An aspartate sits on a helix of the target, a C-type lectin domain of mouse macrophage mannose receptor 1, with both charged and hydrophobic neighbours. What should a nanobody offer such a surface? Every structure and binding outcome here is a computational prediction, and none has been measured.

Target sequence: KTSMCFKLYAKGKHEKKTWFESRDFCKAIGGELASIKSKDEQQVIWRLITSSGSYHELFWLGLTYGSPSEGFTWSDGSPVSYENWAYGEPNNYQNVEYCGELKGDPGMSWNDINCEHLNNWICQ

Starting nanobody: EVQLVESGGGLVQPGRSLTLSCAASGFTSRIVVIGWYRQAPGKQRELVAAIIYGHTIYADSVKGRFTISRDNAKNSIYLQMNSLRPEDTALYYCAALLRGELDLYWGQGTQVTVSS

Folding the sequences together gives this model.
């Protein structure tokens, strides 16, 4: 029995949200944008993706760029220690509005992208 | 900064209906989340229904029975509660989140008691 409970929100084009909107959605329902702090948590999310048919979808995670000294952090305030960035990521060092997305495939890789992009999201 | 004032609570019999109202004032144009939450004795506060960036969501326990609606001209939201059950007994709060802020603003609450 896991102590982490994740919920995927895979939406049609018109219901996708920015990172900020996704964060506010999760907070409104009593949660947070998802953090992936271990390979075990990554595997839990992968099973949800496969069981929901959300294969190849992109999802906001709680990853946000804090400052040059902090780098990326989780929106719950914790530091990022477990990492699964895609090759060459993060690669957008000049823009302070970067947030992290998850690609819903077996690699479960992360990419940094402008926080204003519209995406699916995951709450925990 | 917003102020939220609930009304419409009371004592009702099981199976009956009740409508709650919440009037918002202050910086209402900045509201991106607004909805109803409830807290029963000894329990944690839970979401009942909300309008989040224009989209409506409901807790599973109230789907099909409760309806949230919004009147932007009056800066008000409503919760129509049908087929009330004793387990709906709680203090009902209106809450709002303003764009760019991290914490919700809360009303004082209105008591709903469902009993014979």
């Amino acid at each position: 029995k896991t102590s982490m409970c994740f919920k995927l929100y895979a939406k049609g084009k018109h219901e996708k949200k920015t990172w900020f909107e996704s964060r506010d959605f999760c907070k409104a329902i009593g949660g947070e944008l998802a953090s992936i702090k271990s390979k075990d948590e990554q595997q839990v999310i992968w099973r949800l993706i496969t069981s929901s048919g959300s294969y190849h979808e992109l999802f906001w995670l709680g990853l946000t760029y804090g400052s040059p000294s902090e780098g990326f952090t989780w929106s719950d305030g914790s530091p990022v220690s477990y990492e699964n960035w895609a090759y060459g990521e993060p690669n957008n060092y000049q823009n302070v509005e970067y947030c992290g997305e998850l690609k819903g495939d077996p690699g479960m890789s992360w990419n940094d992208i402008n926080c204003e992009h519209l995406n699916n999201w995951i709450c925990q | 900064e917003v102020q939220l004032v609930e009304s419409g609570g009371g004592l009702v019999q099981p199976g009956r209906s009740l409508t709650l109202s919440c009037a918002a004032s202050g910086f209402t144009s900045r509201i991106v989340v607004i909805g109803w939450y409830r807290q029963a004795p000894g329990k944690q506060r839970e979401l009942v229904a909300a309008i989040i960036y224009g989209h409506t969501i409901y807790a599973d326990s109230v789907k099909g029975r409760f309806t949230i609606s919004r009147d932007n001209a009056k800066n008000s939201i409503y919760l129509q509660m049908n087929s009330l059950r004793p387990e709906d007994t709680a203090l009902y709060y209106c809450a709002a989140l303003l764009r760019g802020e991290l914490d919700l603003y809360w009303g004082q609450g209105t008591q709903v008691t469902v009993s014979s």

Numbering is sequential along each chain, with no antibody scheme. That aspartate is target Asp24. Binder Tyr53 hydrogen-bonds to it and rests against both it and target Glu21, while binder Leu97 also meets Asp24. Binder Val33, Leu47, Ile52 and Ile57 cover target Phe25, Ala28 and Ile29, and binder Tyr37 hydrogen-bonds to the Ala28 backbone. Every substitution is made in the parent, the best nanobody so far.

## Positions 53 and 97

Would Tyr53Leu with Leu97Thr be expected to raise or lower binding? Lower it greatly, most likely. Both original residues contact target Asp24, and the variant has no reliable pose. Leucine lacks tyrosine's hydroxyl and threonine offers less packing surface, so either could be responsible.

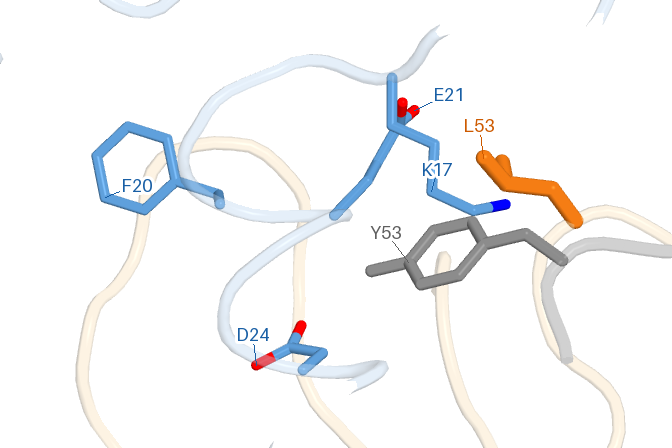
Tyr53Leu near target Glu21 and Asp24, with the old side chain gray, the new one orange and target residues blue. Only one of the repeated predictions is pictured each time, with dashes for its possible hydrogen bonds; only those that persist from model to model count as bonds in the text.

## Positions 52 and 97

Would Ile52Glu with Leu97Ala strengthen the grip? No, the predicted grip is far weaker, with no dependable placement. Glutamate brings charge to where isoleucine covers target Phe25 and Ala28, and alanine probably falls short of Asp24.

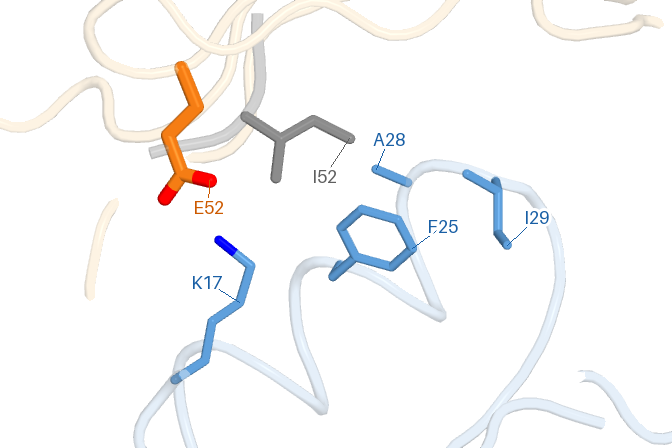
Ile52Glu, laid onto the parent's pose, near target Phe25, Ala28 and Ile29.

## Positions 97 and 102

Should we expect Leu97Tyr with Leu102Arg to boost binding? No, expect a steep decline. No convincing complex forms. Tyrosine may crowd target Asp24, and arginine may be repelled by target Arg23 and Lys27, which Leu102 only brushes.

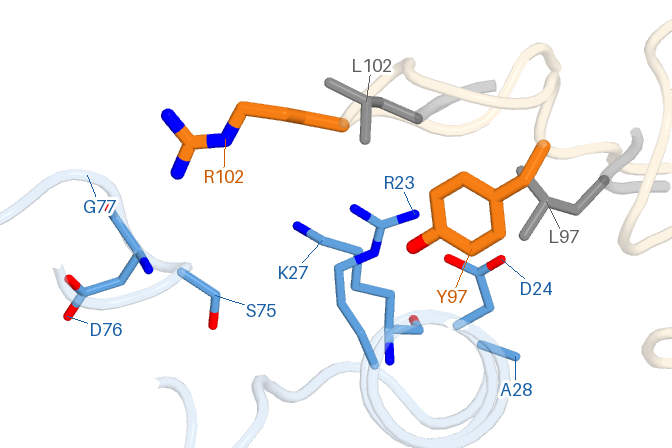
Leu97Tyr and Leu102Arg near target Arg23, Asp24 and Lys27.

## Positions 53 and 101

Would Tyr53Arg with Glu101Thr raise or lower predicted binding? Lower it sharply, leaving the pose uncertain. Arginine might seem suited to target Glu21 and Asp24, but it gives up the ring lying against them. Binder Glu101 only grazes Asp24, though its replacement may also matter.

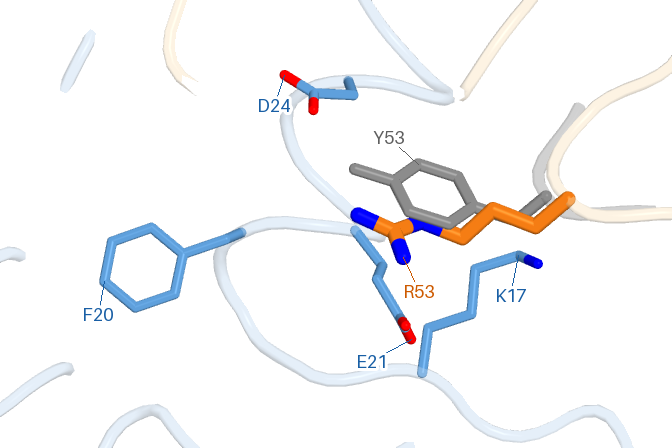
Tyr53Arg, overlaid on the parent's pose, near target Glu21 and Asp24.

## Positions 53 and 57

Would Tyr53Arg with Ile57Thr tighten the hold? No, the modelled hold is much weaker, and no clear pose emerges. The tyrosine is again missing, and threonine is probably a poorer partner than isoleucine for the hydrophobic ring of target Phe25.

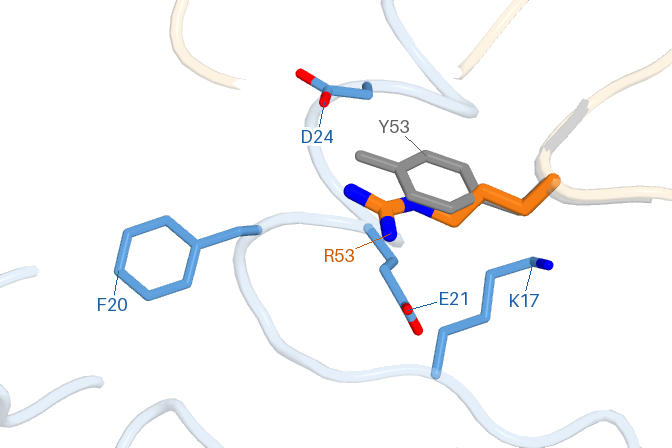
Tyr53Arg, placed on the parent's pose, near target Phe20, Glu21 and Asp24.

## Positions 52 and 57

Is a boost likely from Ile52Val with Ile57Leu? No, expect little change, so the parent stays. The shorter Val52 keeps target Phe25 but loses Ala28, while Leu57 keeps Phe25 and adds target Ile29. This patch seems to tolerate some reshuffling of hydrophobic side chains.

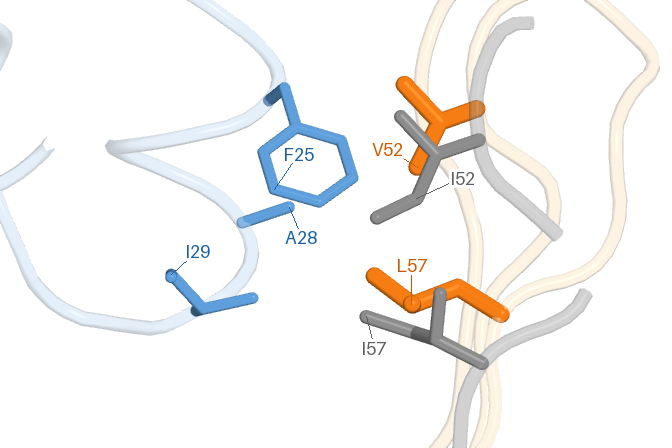
Ile52Val and Ile57Leu near target Phe25, Ala28 and Ile29.

## Position 104

Would Leu104Phe be expected to raise or lower binding? Raise it, most likely. Leucine makes no lasting target contact, whereas phenylalanine lies against target Lys27 and Ala28. Its ring presumably reaches the lysine's hydrocarbon stem and the alanine's methyl group. This variant becomes the parent.

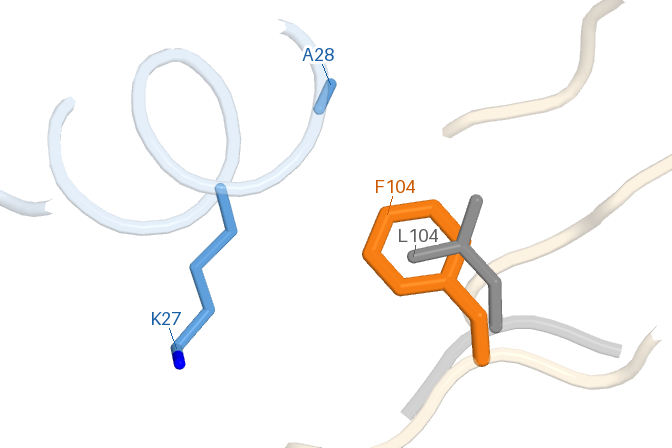
Leu104Phe near target Lys27 and Ala28.

## Positions 102 and 104

Would Leu102Arg with Phe104Leu strengthen the grip? No, the computed grip weakens greatly, with no trustworthy pose. In this parent, Leu102 touches target Arg23, and Phe104 covers target Lys27 and Ala28. The starting design docks with Leu104, so Arg102 appears harmful in itself, perhaps through charge repulsion.

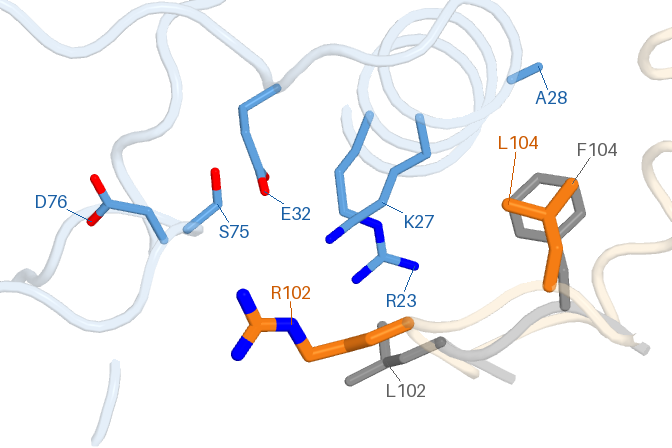
Leu102Arg and Phe104Leu near target Arg23, Lys27 and Ala28.

## Position 104 again

Should we expect Phe104Tyr to boost binding? No, expect a large drop. An added hydroxyl is enough to leave the pose unresolved. Where the ring meets target Lys27 and Ala28, that group may find neither room nor a hydrogen-bond partner.

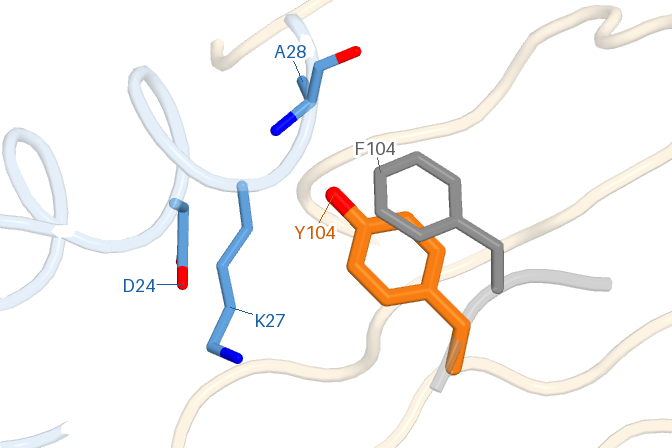
Phe104Tyr near target Asp24, Lys27 and Ala28.

## Position 97

Would Leu97Arg move predicted binding up or down? Far down. Leucine rests against target Asp24, and although arginine could in principle form a salt bridge there, no reliable complex appears. Fit probably matters more here than complementary charge.

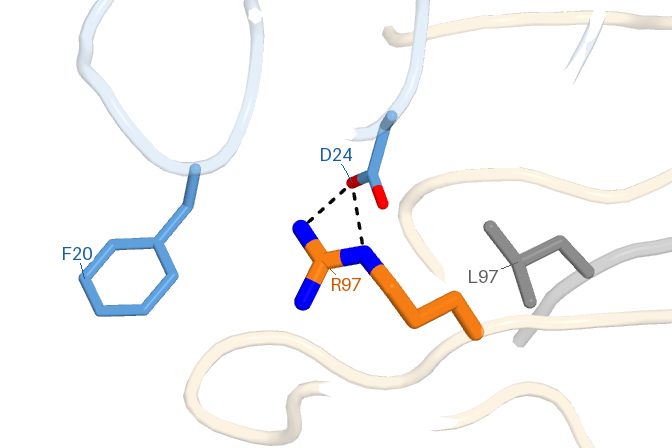
Leu97Arg near target Phe20 and Asp24.

## Position 53

Would Tyr53Asn give a firmer hold? No, the predicted hold is far weaker, with no settled pose. Asparagine can donate hydrogen bonds, but is probably too short to replace tyrosine's bond to target Asp24 or its packing against Glu21 and Asp24.

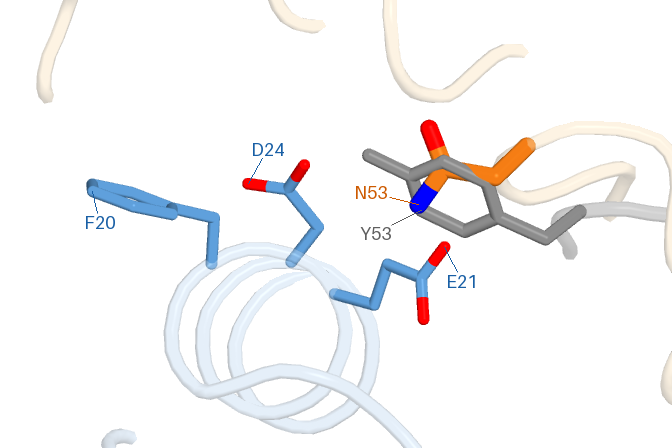
Tyr53Asn near target Phe20, Glu21 and Asp24.

## Positions 55 and 56

Should we expect His55Arg with Thr56Pro to boost binding? Yes, a boost is likely. Histidine only skims target Lys17, while arginine hydrogen-bonds to the backbone of target His14. Neither residue at 56 keeps contact with the target, though proline might stiffen the loop. Their contributions cannot be separated, and both carry forward.

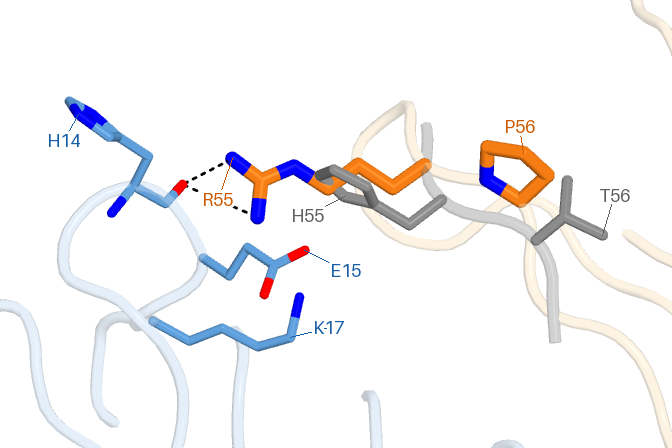
His55Arg and Thr56Pro near target His14, Glu15 and Lys17.

## Positions 55 and 102

Would Arg55Lys with Leu102Asp be expected to raise or lower binding? Raise it, most likely. Lys55 trades the bond to target His14 for a salt bridge with target Glu15. Where Leu102 now only grazes target Lys27, Asp102 makes a backbone hydrogen bond with it and a salt bridge with target Arg23. Binder Glu101 also gains a backbone hydrogen bond with Arg23. Matching charges plausibly explains the gain, and both substitutions join the parent.

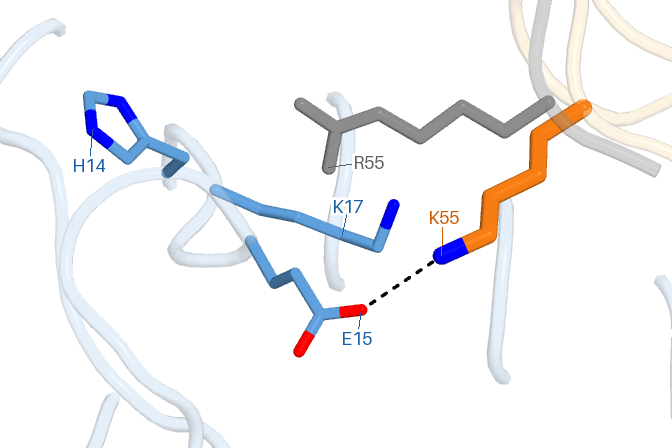
Arg55Lys near target His14, Glu15 and Lys17.

## Positions 53 and 104

Would Tyr53Thr with Phe104Pro strengthen the grip? No, the modelled grip is much weaker, and placement becomes uncertain. The binder loses the ring on target Glu21 and Asp24 along with the ring on Lys27 and Ala28, and proline may also distort its backbone.

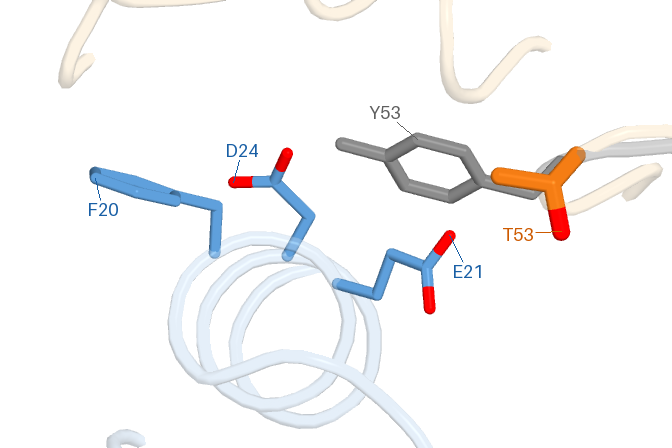
Tyr53Thr, laid onto the parent's pose, near target Glu21 and Asp24.

## Positions 53 and 104 again

Is a boost likely from Tyr53Phe with Phe104Trp? No, expect a steep decline. Phe53 touches target Glu21, Asp24 and Phe25 but cannot hydrogen-bond to Asp24, and Trp104 keeps target Ala28 but loses Lys27. Binder Val33 gains contact with Ala28, while binder Ile57 leaves Phe25 and Glu101 loses its bond to target Arg23. Keeping both positions aromatic is apparently not enough.

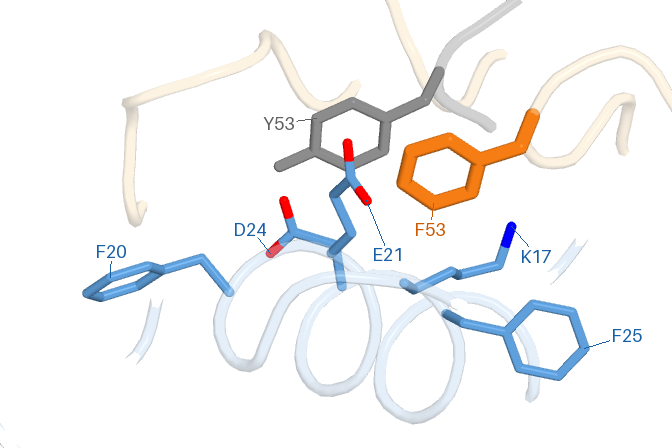
Tyr53Phe near target Glu21, Asp24 and Phe25.

## Positions 57 and 97

Would Ile57Glu with Leu97Tyr raise or lower predicted binding? Lower it greatly. The new residues still meet target Phe25 and Asp24 respectively, and binder Val33 gains target Ala28. Yet binder Glu101 and Asp102 lose their links to target Arg23, and Asp102 its bond to target Lys27. Tyrosine's bulk may displace that loop, and glutamate probably suits Phe25 poorly.

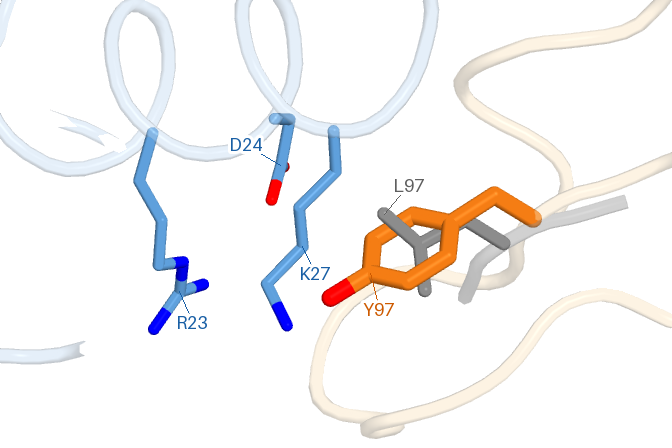
Leu97Tyr near target Arg23, Asp24 and Lys27.

## What does this target want?

The best design carries His55Lys, Thr56Pro, Leu102Asp and Leu104Phe. It is predicted to bind far better than the start, with moderate confidence in its modelled interface.

Its sequence: EVQLVESGGGLVQPGRSLTLSCAASGFTSRIVVIGWYRQAPGKQRELVAAIIYGKPIYADSVKGRFTISRDNAKNSIYLQMNSLRPEDTALYYCAALLRGEDDFYWGQGTQVTVSS

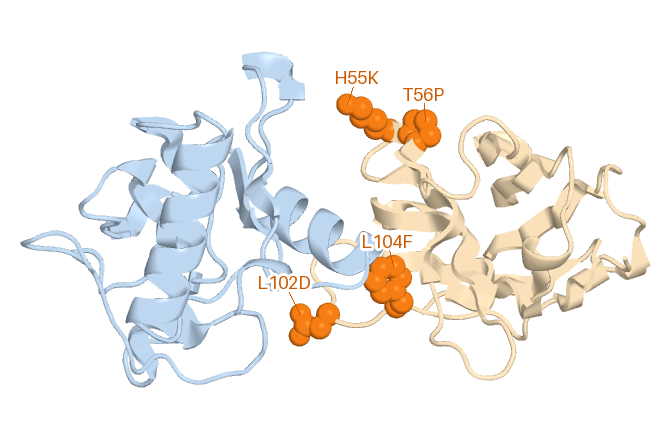
The whole final complex, with the target pale blue, the binder pale orange and side chains that differ from the start as orange spheres.

At the centre, the predictions favor binder Tyr53, offering both ring and hydroxyl to target Asp24, with Leu97 alongside and Phe104 against target Lys27 and Ala28. They favor aliphatic side chains at binder positions 52 and 57 over target Phe25, while framework Tyr37 and Leu47, never varied, meet target Ala28 and Ile29. At the edges they favor opposite charges: binder Lys55, accompanied by Pro56, for target Glu15, and binder Asp102 for target Arg23.

Single substitutions argue against asparagine at binder position 53, arginine at 97 and tyrosine at 104. With less certain attribution, the predictions also disfavor positive charge at 102, polar residues at 52 or 57, and every other replacement tried for Tyr53, Leu97 or Phe104.